Nanobody variants against a DUF493 domain-containing protein

The target was a DUF493 domain-containing protein, possibly just one domain of it: MDKKIEEFYERLKVELDNSNNWPAEYLFKFIVPTVDDNVMRVENAFDCMGAVIKTTKSKTGKFTSVSVDVTMKNADEIIAKYQEVGTIKGIVSL

The starting nanobody, numbered sequentially along its chain, was: EVQLVESGGGVVQPGGSLRLSCAASGFDFSFYAMYWYRQAAGIERELIARIRRDGSAYYVDSVKGRFTISRDNSENTMYLQMNSLRAEDTGLYYCAKSQINIARGSLYLIWGQGTLVTVSS

Co-folded model of the target and the binder:
Amino acid sequence: MDKKIEEFYERLKVELDNSNNWPAEYLFKFIVPTVDDNVMRVENAFDCMGAVIKTTKSKTGKFTSVSVDVTMKNADEIIAKYQEVGTIKGIVSL
Amino acid sequence: EVQLVESGGGVVQPGGSLRLSCAASGFDFSFYAMYWYRQAAGIERELIARIRRDGSAYYVDSVKGRFTISRDNSENTMYLQMNSLRAEDTGLYYCAKSQINIARGSLYLIWGQGTLVTVSS
């Protein structure tokens, strides 16, 4: 396991807990290449969570912005979602 | 583009009051905690207050009971009410928000330009 990535997620957990009292709404913002099933893969990661998902294609159509507004139970659940969708080639998590 | 613009600084006598504002744009303000930092000459910026998305606040001990942080999500603006000001409160006051880039593994603060508060007799 990359120690630098582990330390990043540890710092992120602290900041998430500093920024909100969980459970609470959290806004994920992702950009994915508009190829294959990338948008569907992001959407499926939030299935059955009551998420409100909005997608917008870039001006050239090469990228799609995906915003997910969803209630999250705690910082660890948020981090797990970043890790789950982080396997999508070319994804940018904002 | 994220922008944070502080205002309301000025010169005030000890015991006086000032209200600082931080106007925010370029992001979904209501989804982020917001921070006030200050910097005295020759010292690193120090956190003085944080306000969460739900309005709950944290203060460092040196300002507790004297400063009140608040936010107006409809105006994309955060405030700092500073009462009972002391000479040691003199400094440049910055608002800040956290910025996350998961792909790069980075977490950092985005800062405004700062507003100067001078407490002098």

All structures and binding effects described here were computed, not measured.

The first trial was p.Arg50Pro + p.Ile100Leu. In the binder, Arg50 of CDR2 hydrogen-bonded to the backbone of target Asn18, and Ile100 of CDR3 rested against target Leu12. The short version was a prediction of worse binding, so the starting design remained the incumbent. Leu100 added contacts with target Phe8, Tyr82 and Leu94, but Pro50 made no lasting contact. Losing the arginine's bond may have outweighed the extra packing, though neither substitution was tested alone.

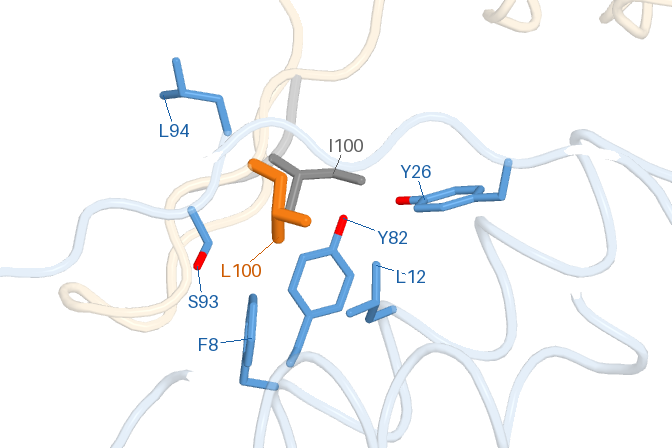
Close-up of p.Ile100Leu, with the old side chain gray, the new one orange, and target residues including Phe8, Leu12, Tyr82 and Leu94 blue. Each close-up shows one of several predicted models, with close polar atoms joined by dashes; some don't hold up in repeat predictions, and the text doesn't count them.

Next, p.Ala103Ser altered a CDR3 alanine that only grazed target Ser93. The modelled hold on the target was tighter, and the substitution was kept. Ser103 lay against target Val92 and bonded to the backbone of target Ser93 through both its main chain and its hydroxyl, probably fastening the loop to that strand.

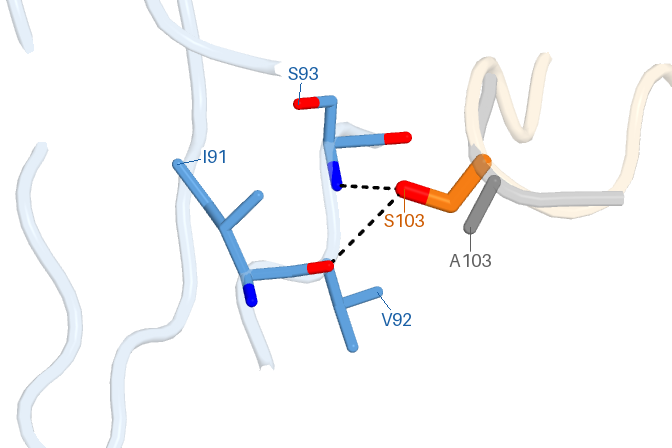
The p.Ala103Ser substitution beside target Ile91, Val92 and Ser93.

The p.Ile102Leu trial changed the adjacent isoleucine, which touched target Phe8, Leu12 and Tyr82 and shared a backbone hydrogen bond with target Ser93. Swapped into the incumbent, leucine was predicted to impair binding and was dropped. It traded target Leu12 for Tyr9, and both it and binder Ser103 lost their bonds to target Ser93. Moving the side chain's branch point may have displaced the loop.

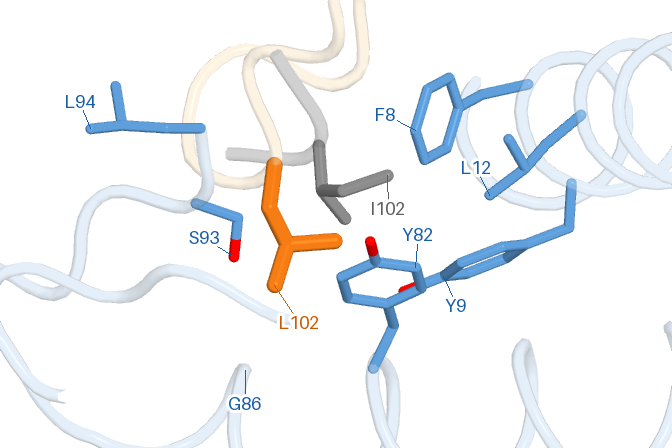
The p.Ile102Leu substitution among target Phe8, Tyr9, Leu12, Tyr82 and Ser93.

In p.Tyr35Arg + p.Ile102Gln, the same isoleucine changed along with a CDR1 tyrosine that hydrogen-bonded to target Glu15. This variant was expected to associate less readily than the incumbent, which stayed. Arg35 formed a salt bridge with target Glu15, and Gln102 bonded to target Tyr9 and the Tyr82 backbone. However, binder Ser103 lost its main-chain bond to target Ser93, a possible cost that could not be assigned to either substitution.

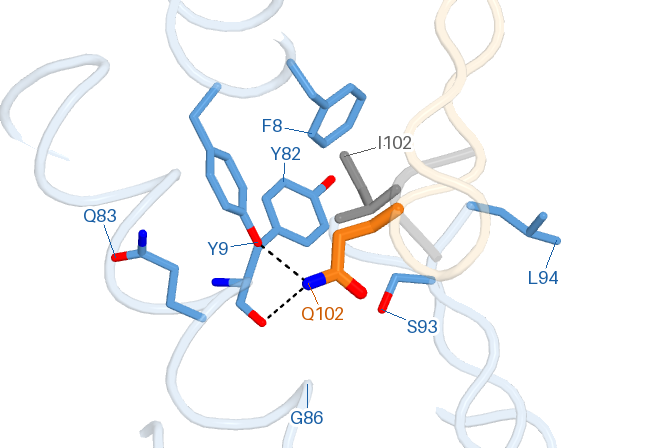
The p.Ile102Gln substitution with target Phe8, Tyr9, Tyr82 and Ser93.

With p.Tyr35Lys, only the tyrosine bonded to target Glu15 was replaced. Afterwards the binder showed a computed gain in affinity and became the incumbent. Lys35 made a salt bridge to that glutamate while other contacts held steady, suggesting that a positive charge suited it better than a neutral hydroxyl.

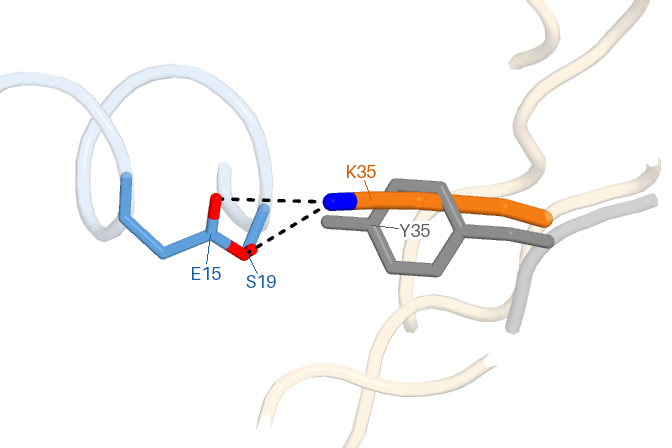
The p.Tyr35Lys substitution near target Glu15 and Ser19.

On this new background, p.Ile102Leu again replaced the isoleucine lying against target Phe8, Leu12, Tyr82 and Ser93. Predicted binding was impaired, and isoleucine stayed. Leu102 again exchanged target Leu12 for Tyr9, the bonds from binder positions 102 and 103 to target Ser93 disappeared, and binder Ser103 left target Val92. A loosened attachment to the strand seemed the likely cause.

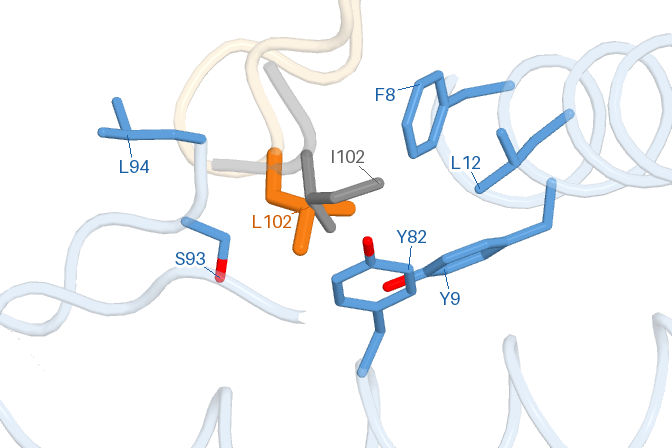
Target Phe8, Tyr9, Leu12, Tyr82 and Ser93 around p.Ile102Leu.

The p.Ile102Glu trial put an acid in place of that isoleucine, amid the same largely hydrophobic neighbors. In short, no change in binding was predicted, and the incumbent stood. Glu102 kept the backbone bond to target Ser93 and hydrogen-bonded to target Tyr9. Binder Ser103 lost its main-chain bond to target Ser93 but gained a bond to the target Ile91 backbone, so gains and losses plausibly cancelled.

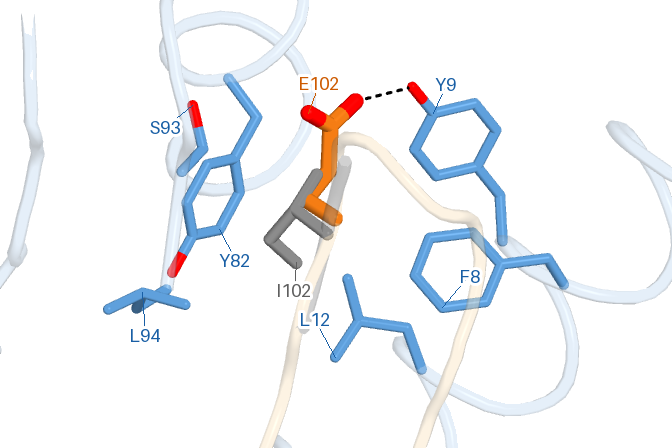
The p.Ile102Glu substitution with target Phe8, Tyr9, Tyr82 and Ser93.

Two CDR3 residues grew in p.Ser98Leu + p.Gly105Leu. The serine had hydrogen-bonded to target Glu15, while the glycine scarcely reached target Phe8. The computed hold tightened, and both were carried forward. Leu98 still touched target Glu15 without the bond, Leu105 covered target Lys4, Ile5 and Phe8, and binder Leu107 shifted from target Glu15 to Phe8 and Leu12. Broader hydrophobic coverage of this helix probably helped, though the credit belonged to the pair.

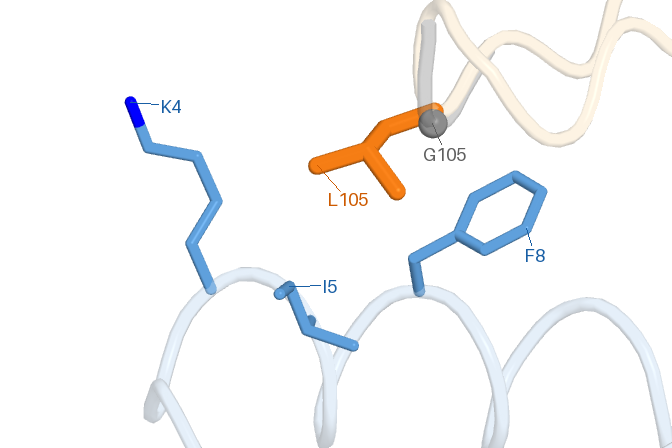
The p.Gly105Leu substitution beside target Lys4, Ile5 and Phe8.

The p.Ser103Ala trial removed the hydroxyl from the serine that touched target Val92 and bonded to the target Ser93 backbone. Placed in the incumbent, it weakened modelled binding and was not kept. Ala103 had no stable partner, and binder Asn101 lost contact with target Leu94. This mirrored the earlier forward substitution, supporting a role for a hydrogen-bonding side chain here.

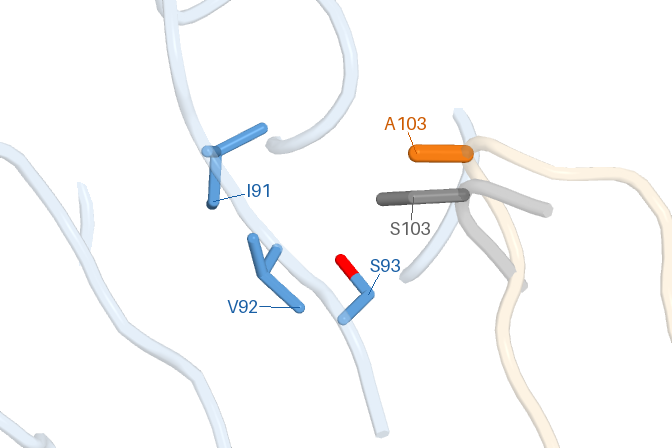
Target Ile91, Val92 and Ser93 alongside p.Ser103Ala.

In p.Ile102Leu + p.Leu107Ile, the outgoing isoleucine now contacted target Phe8, Tyr9, Tyr82 and Ser93, and the outgoing leucine target Phe8, Arg11 and Leu12. The variant was predicted to associate less readily and was set aside. Both new residues kept those partners, but binder Ser103 lost its hold on target Val92 and Ser93. That resembled the effect of Leu102 alone, although Ile107 may have contributed.

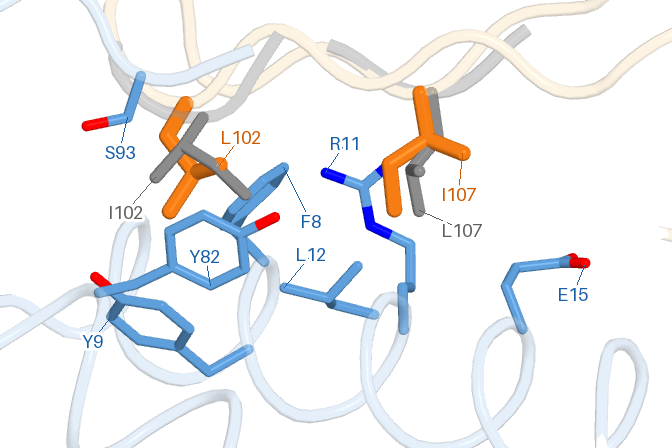
The p.Ile102Leu + p.Leu107Ile pair with target Phe8, Tyr9, Arg11, Leu12, Tyr82 and Ser93.

Then p.Ile102Phe put a ring where isoleucine met target Phe8, Tyr9, Tyr82 and Ser93. The binder showed a predicted loss in affinity relative to the incumbent, which was retained. Phe102 reached target Leu12 and Leu94 but left Tyr9, and the main-chain bonds from binder positions 102 and 103 to target Ser93 vanished. Its bulk probably pushed the loop out of register.

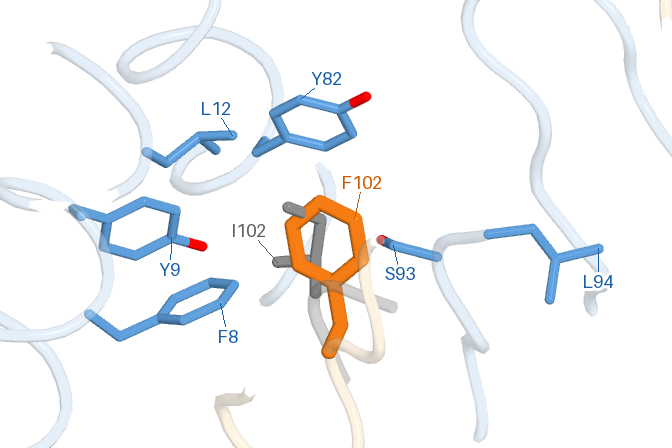
The p.Ile102Phe substitution among target Phe8, Leu12, Tyr82, Ser93 and Leu94.

The p.Arg50His + p.Ser106Phe trial replaced the arginine bonded to the target Asn18 backbone and a CDR3 serine that just brushed target Phe8. Modelled binding was preserved, and the incumbent was left unchanged. His50 kept the hydrogen bond with less packing, while Phe106 remained at the margin. Histidine apparently sufficed, and the new phenyl ring found little to engage.

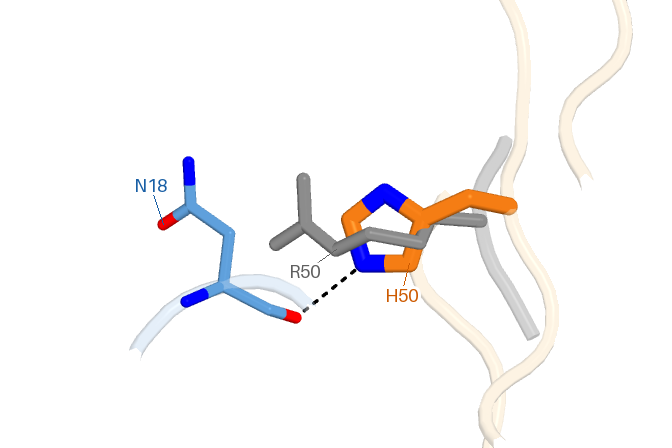
The p.Arg50His substitution next to target Asn18.

With p.Leu105Glu, a charged residue replaced the leucine covering target Lys4, Ile5 and Phe8. The prediction, in brief, was no change in binding, and leucine stayed. Glu105 still lay against target Ile5 and Phe8 but formed no salt bridge with target Lys4. Its methylene groups may have supplied enough of the packing.

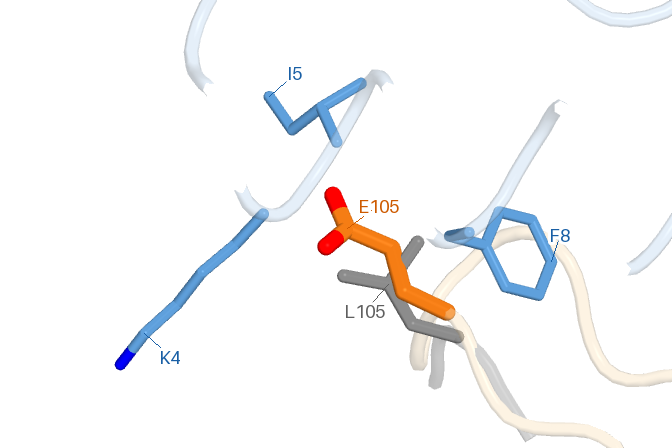
Target Lys4, Ile5 and Phe8 around p.Leu105Glu.

In p.Arg52Ser + p.Ile102Leu, the isoleucine beside the target's aromatic residues changed together with a CDR2 arginine that touched target Ser19 and Asn20 and bonded to target Asn21 and the Asn18 backbone. The expected hold was looser, and neither was kept. Leu102 retained its contacts, whereas Ser52 hardly reached target Asn20 and Asn21. Losing the arginine's network plausibly hurt, but Leu102 had been unfavorable alone, so the cause was ambiguous.

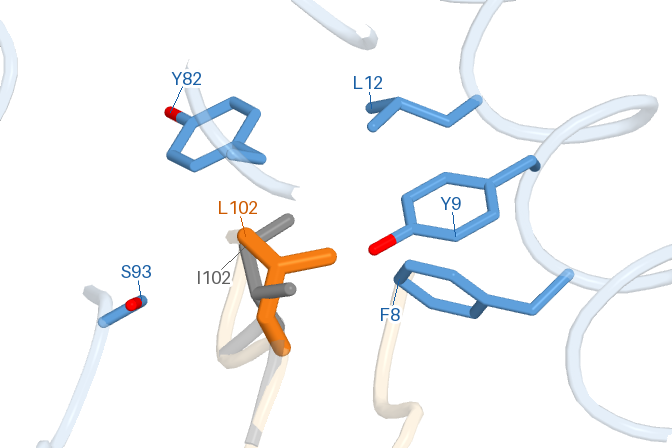
The p.Ile102Leu substitution with target Phe8, Tyr9, Leu12, Tyr82 and Ser93.

The p.Lys35Arg + p.Ser103Glu trial changed the lysine paired with target Glu15 and the serine attached to target Val92 and Ser93. Swapped into the incumbent, the pair boosted predicted binding and was adopted. Arg35 kept the salt bridge. Glu103 lacked serine's main-chain bond but spread across target Ile91, Val92 and Ser93, bonding to both the backbone and side chain of the last. That wider grip may have helped, though neither substitution was isolated.

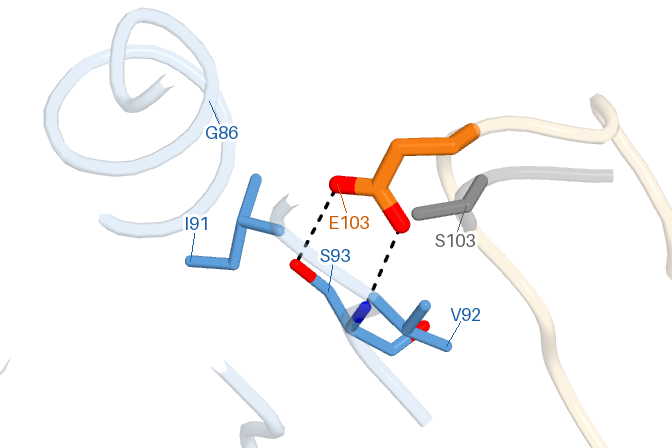
The p.Ser103Glu substitution beside target Gly86, Ile91, Val92 and Ser93.

Next, p.Gln99Val replaced a CDR3 glutamine in only glancing contact with target Leu94. The variant was predicted to associate far less readily than the incumbent and was discarded. Val99 made no persistent contact, binder Ile100 and Asn101 both lost target Leu94, and Ile100 also traded target Tyr82 for Leu12. The glutamine's own contacts did not explain so large an effect; it may have supported the loop's shape.

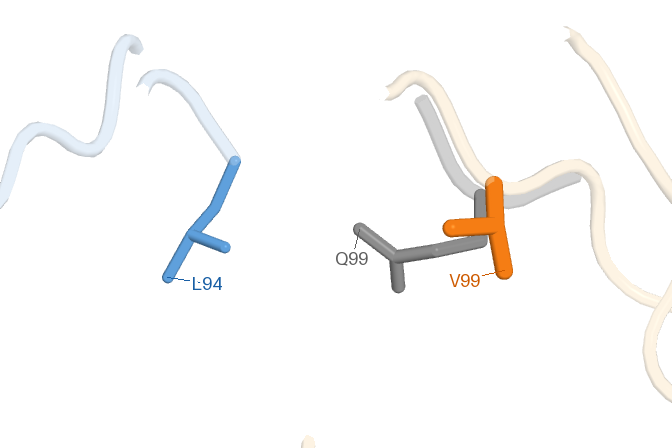
The p.Gln99Val substitution near target Leu94.

In p.Ala33Leu + p.Ile100Val, the CDR1 alanine had rested against target Ser19, and the isoleucine against target Tyr82 and Leu94. The binder then showed a large computed loss in affinity, and the incumbent stood. Leu33 still met target Ser19, Val100 touched only target Leu12, and binder Arg50 and Arg52 lost packing against target Asn18. Crowding at position 33, shorter reach at position 100, or both could have been responsible.

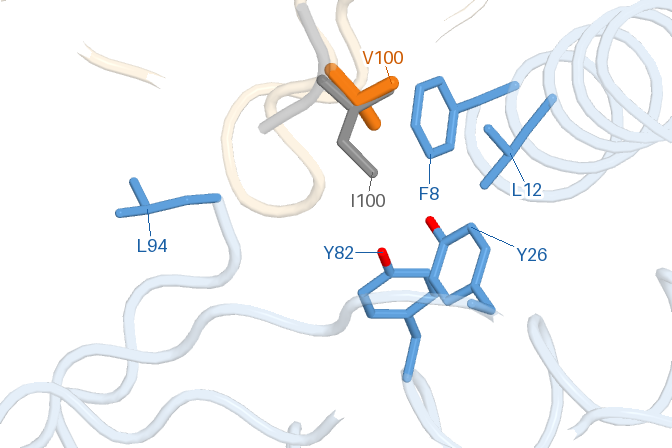
The p.Ile100Val substitution among target Phe8, Leu12, Tyr26, Tyr82 and Leu94.

The p.Ile100Met + p.Ile102Leu trial replaced two isoleucines, the first touching target Tyr82 and Leu94, the second target Phe8, Tyr9, Tyr82 and Ser93. Predicted binding was impaired, and the pair was dropped. Met100 added target Phe8 and Leu12 and Leu102 kept its partners, yet binder Glu103 lost target Ile91 and its bond to the target Ser93 side chain. Extra packing apparently failed to offset a poorer fit along the strand.

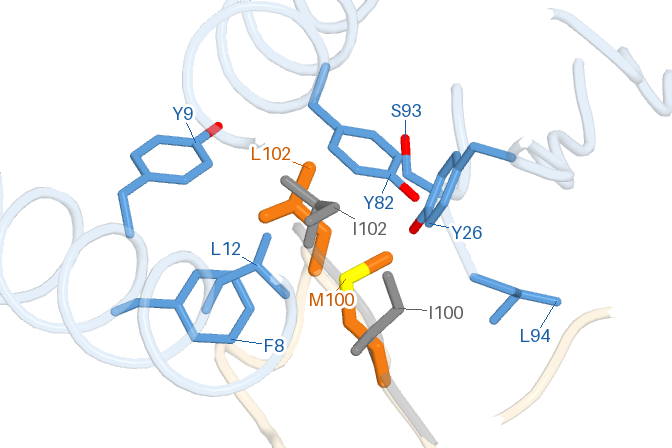
The p.Ile100Met + p.Ile102Leu pair with target Phe8, Tyr9, Leu12, Tyr82, Ser93 and Leu94.

The best design overall carried p.Tyr35Arg + p.Ser98Leu + p.Ala103Glu + p.Gly105Leu. It was predicted to bind far better than the start, with a confidently modelled interface. Its sequence was: EVQLVESGGGVVQPGGSLRLSCAASGFDFSFYAMRWYRQAAGIERELIARIRRDGSAYYVDSVKGRFTISRDNSENTMYLQMNSLRAEDTGLYYCAKLQINIERLSLYLIWGQGTLVTVSS

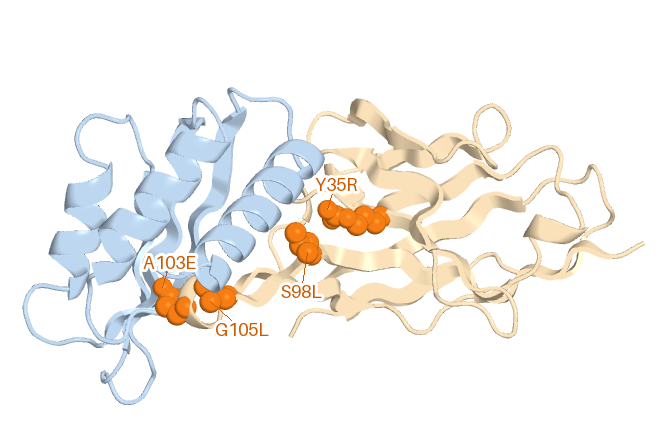
The whole final complex, with the target pale blue, the binder pale orange, and side chains that differ from the start as orange spheres.

The predictions favored a binder whose CDR3 held the target's strand at Val92 to Leu94 while covering the helix around target Phe8. Binder position 103 did best with a side chain that could hydrogen-bond to target Ser93: serine or, alongside Arg35, glutamate. Isoleucines at binder positions 100 and 102 suited the hydrophobic patch around target Tyr82, although glutamate was tolerated at 102. Leucines at binder positions 98, 105 and 107 covered the helix, with glutamate also tolerated at 105.

Elsewhere, the predictions favored a positive charge at binder position 35, opposite target Glu15. The best design also kept hydrogen-bond donors at positions 50 and 52, facing target Asn18 to Asn21, and untested salt bridges from its Asp28 and Arg53 to target Lys29 and Glu25. In the binder, the predictions disfavored leucine or phenylalanine at 102, alanine at 103 and especially valine at 99; Pro50, Ser52, Leu33 and replacements of Ile100 were suspect only on paired evidence. Added hydrophobic contact did not improve modelled binding when it came with lost hydrogen bonds to target Ser93.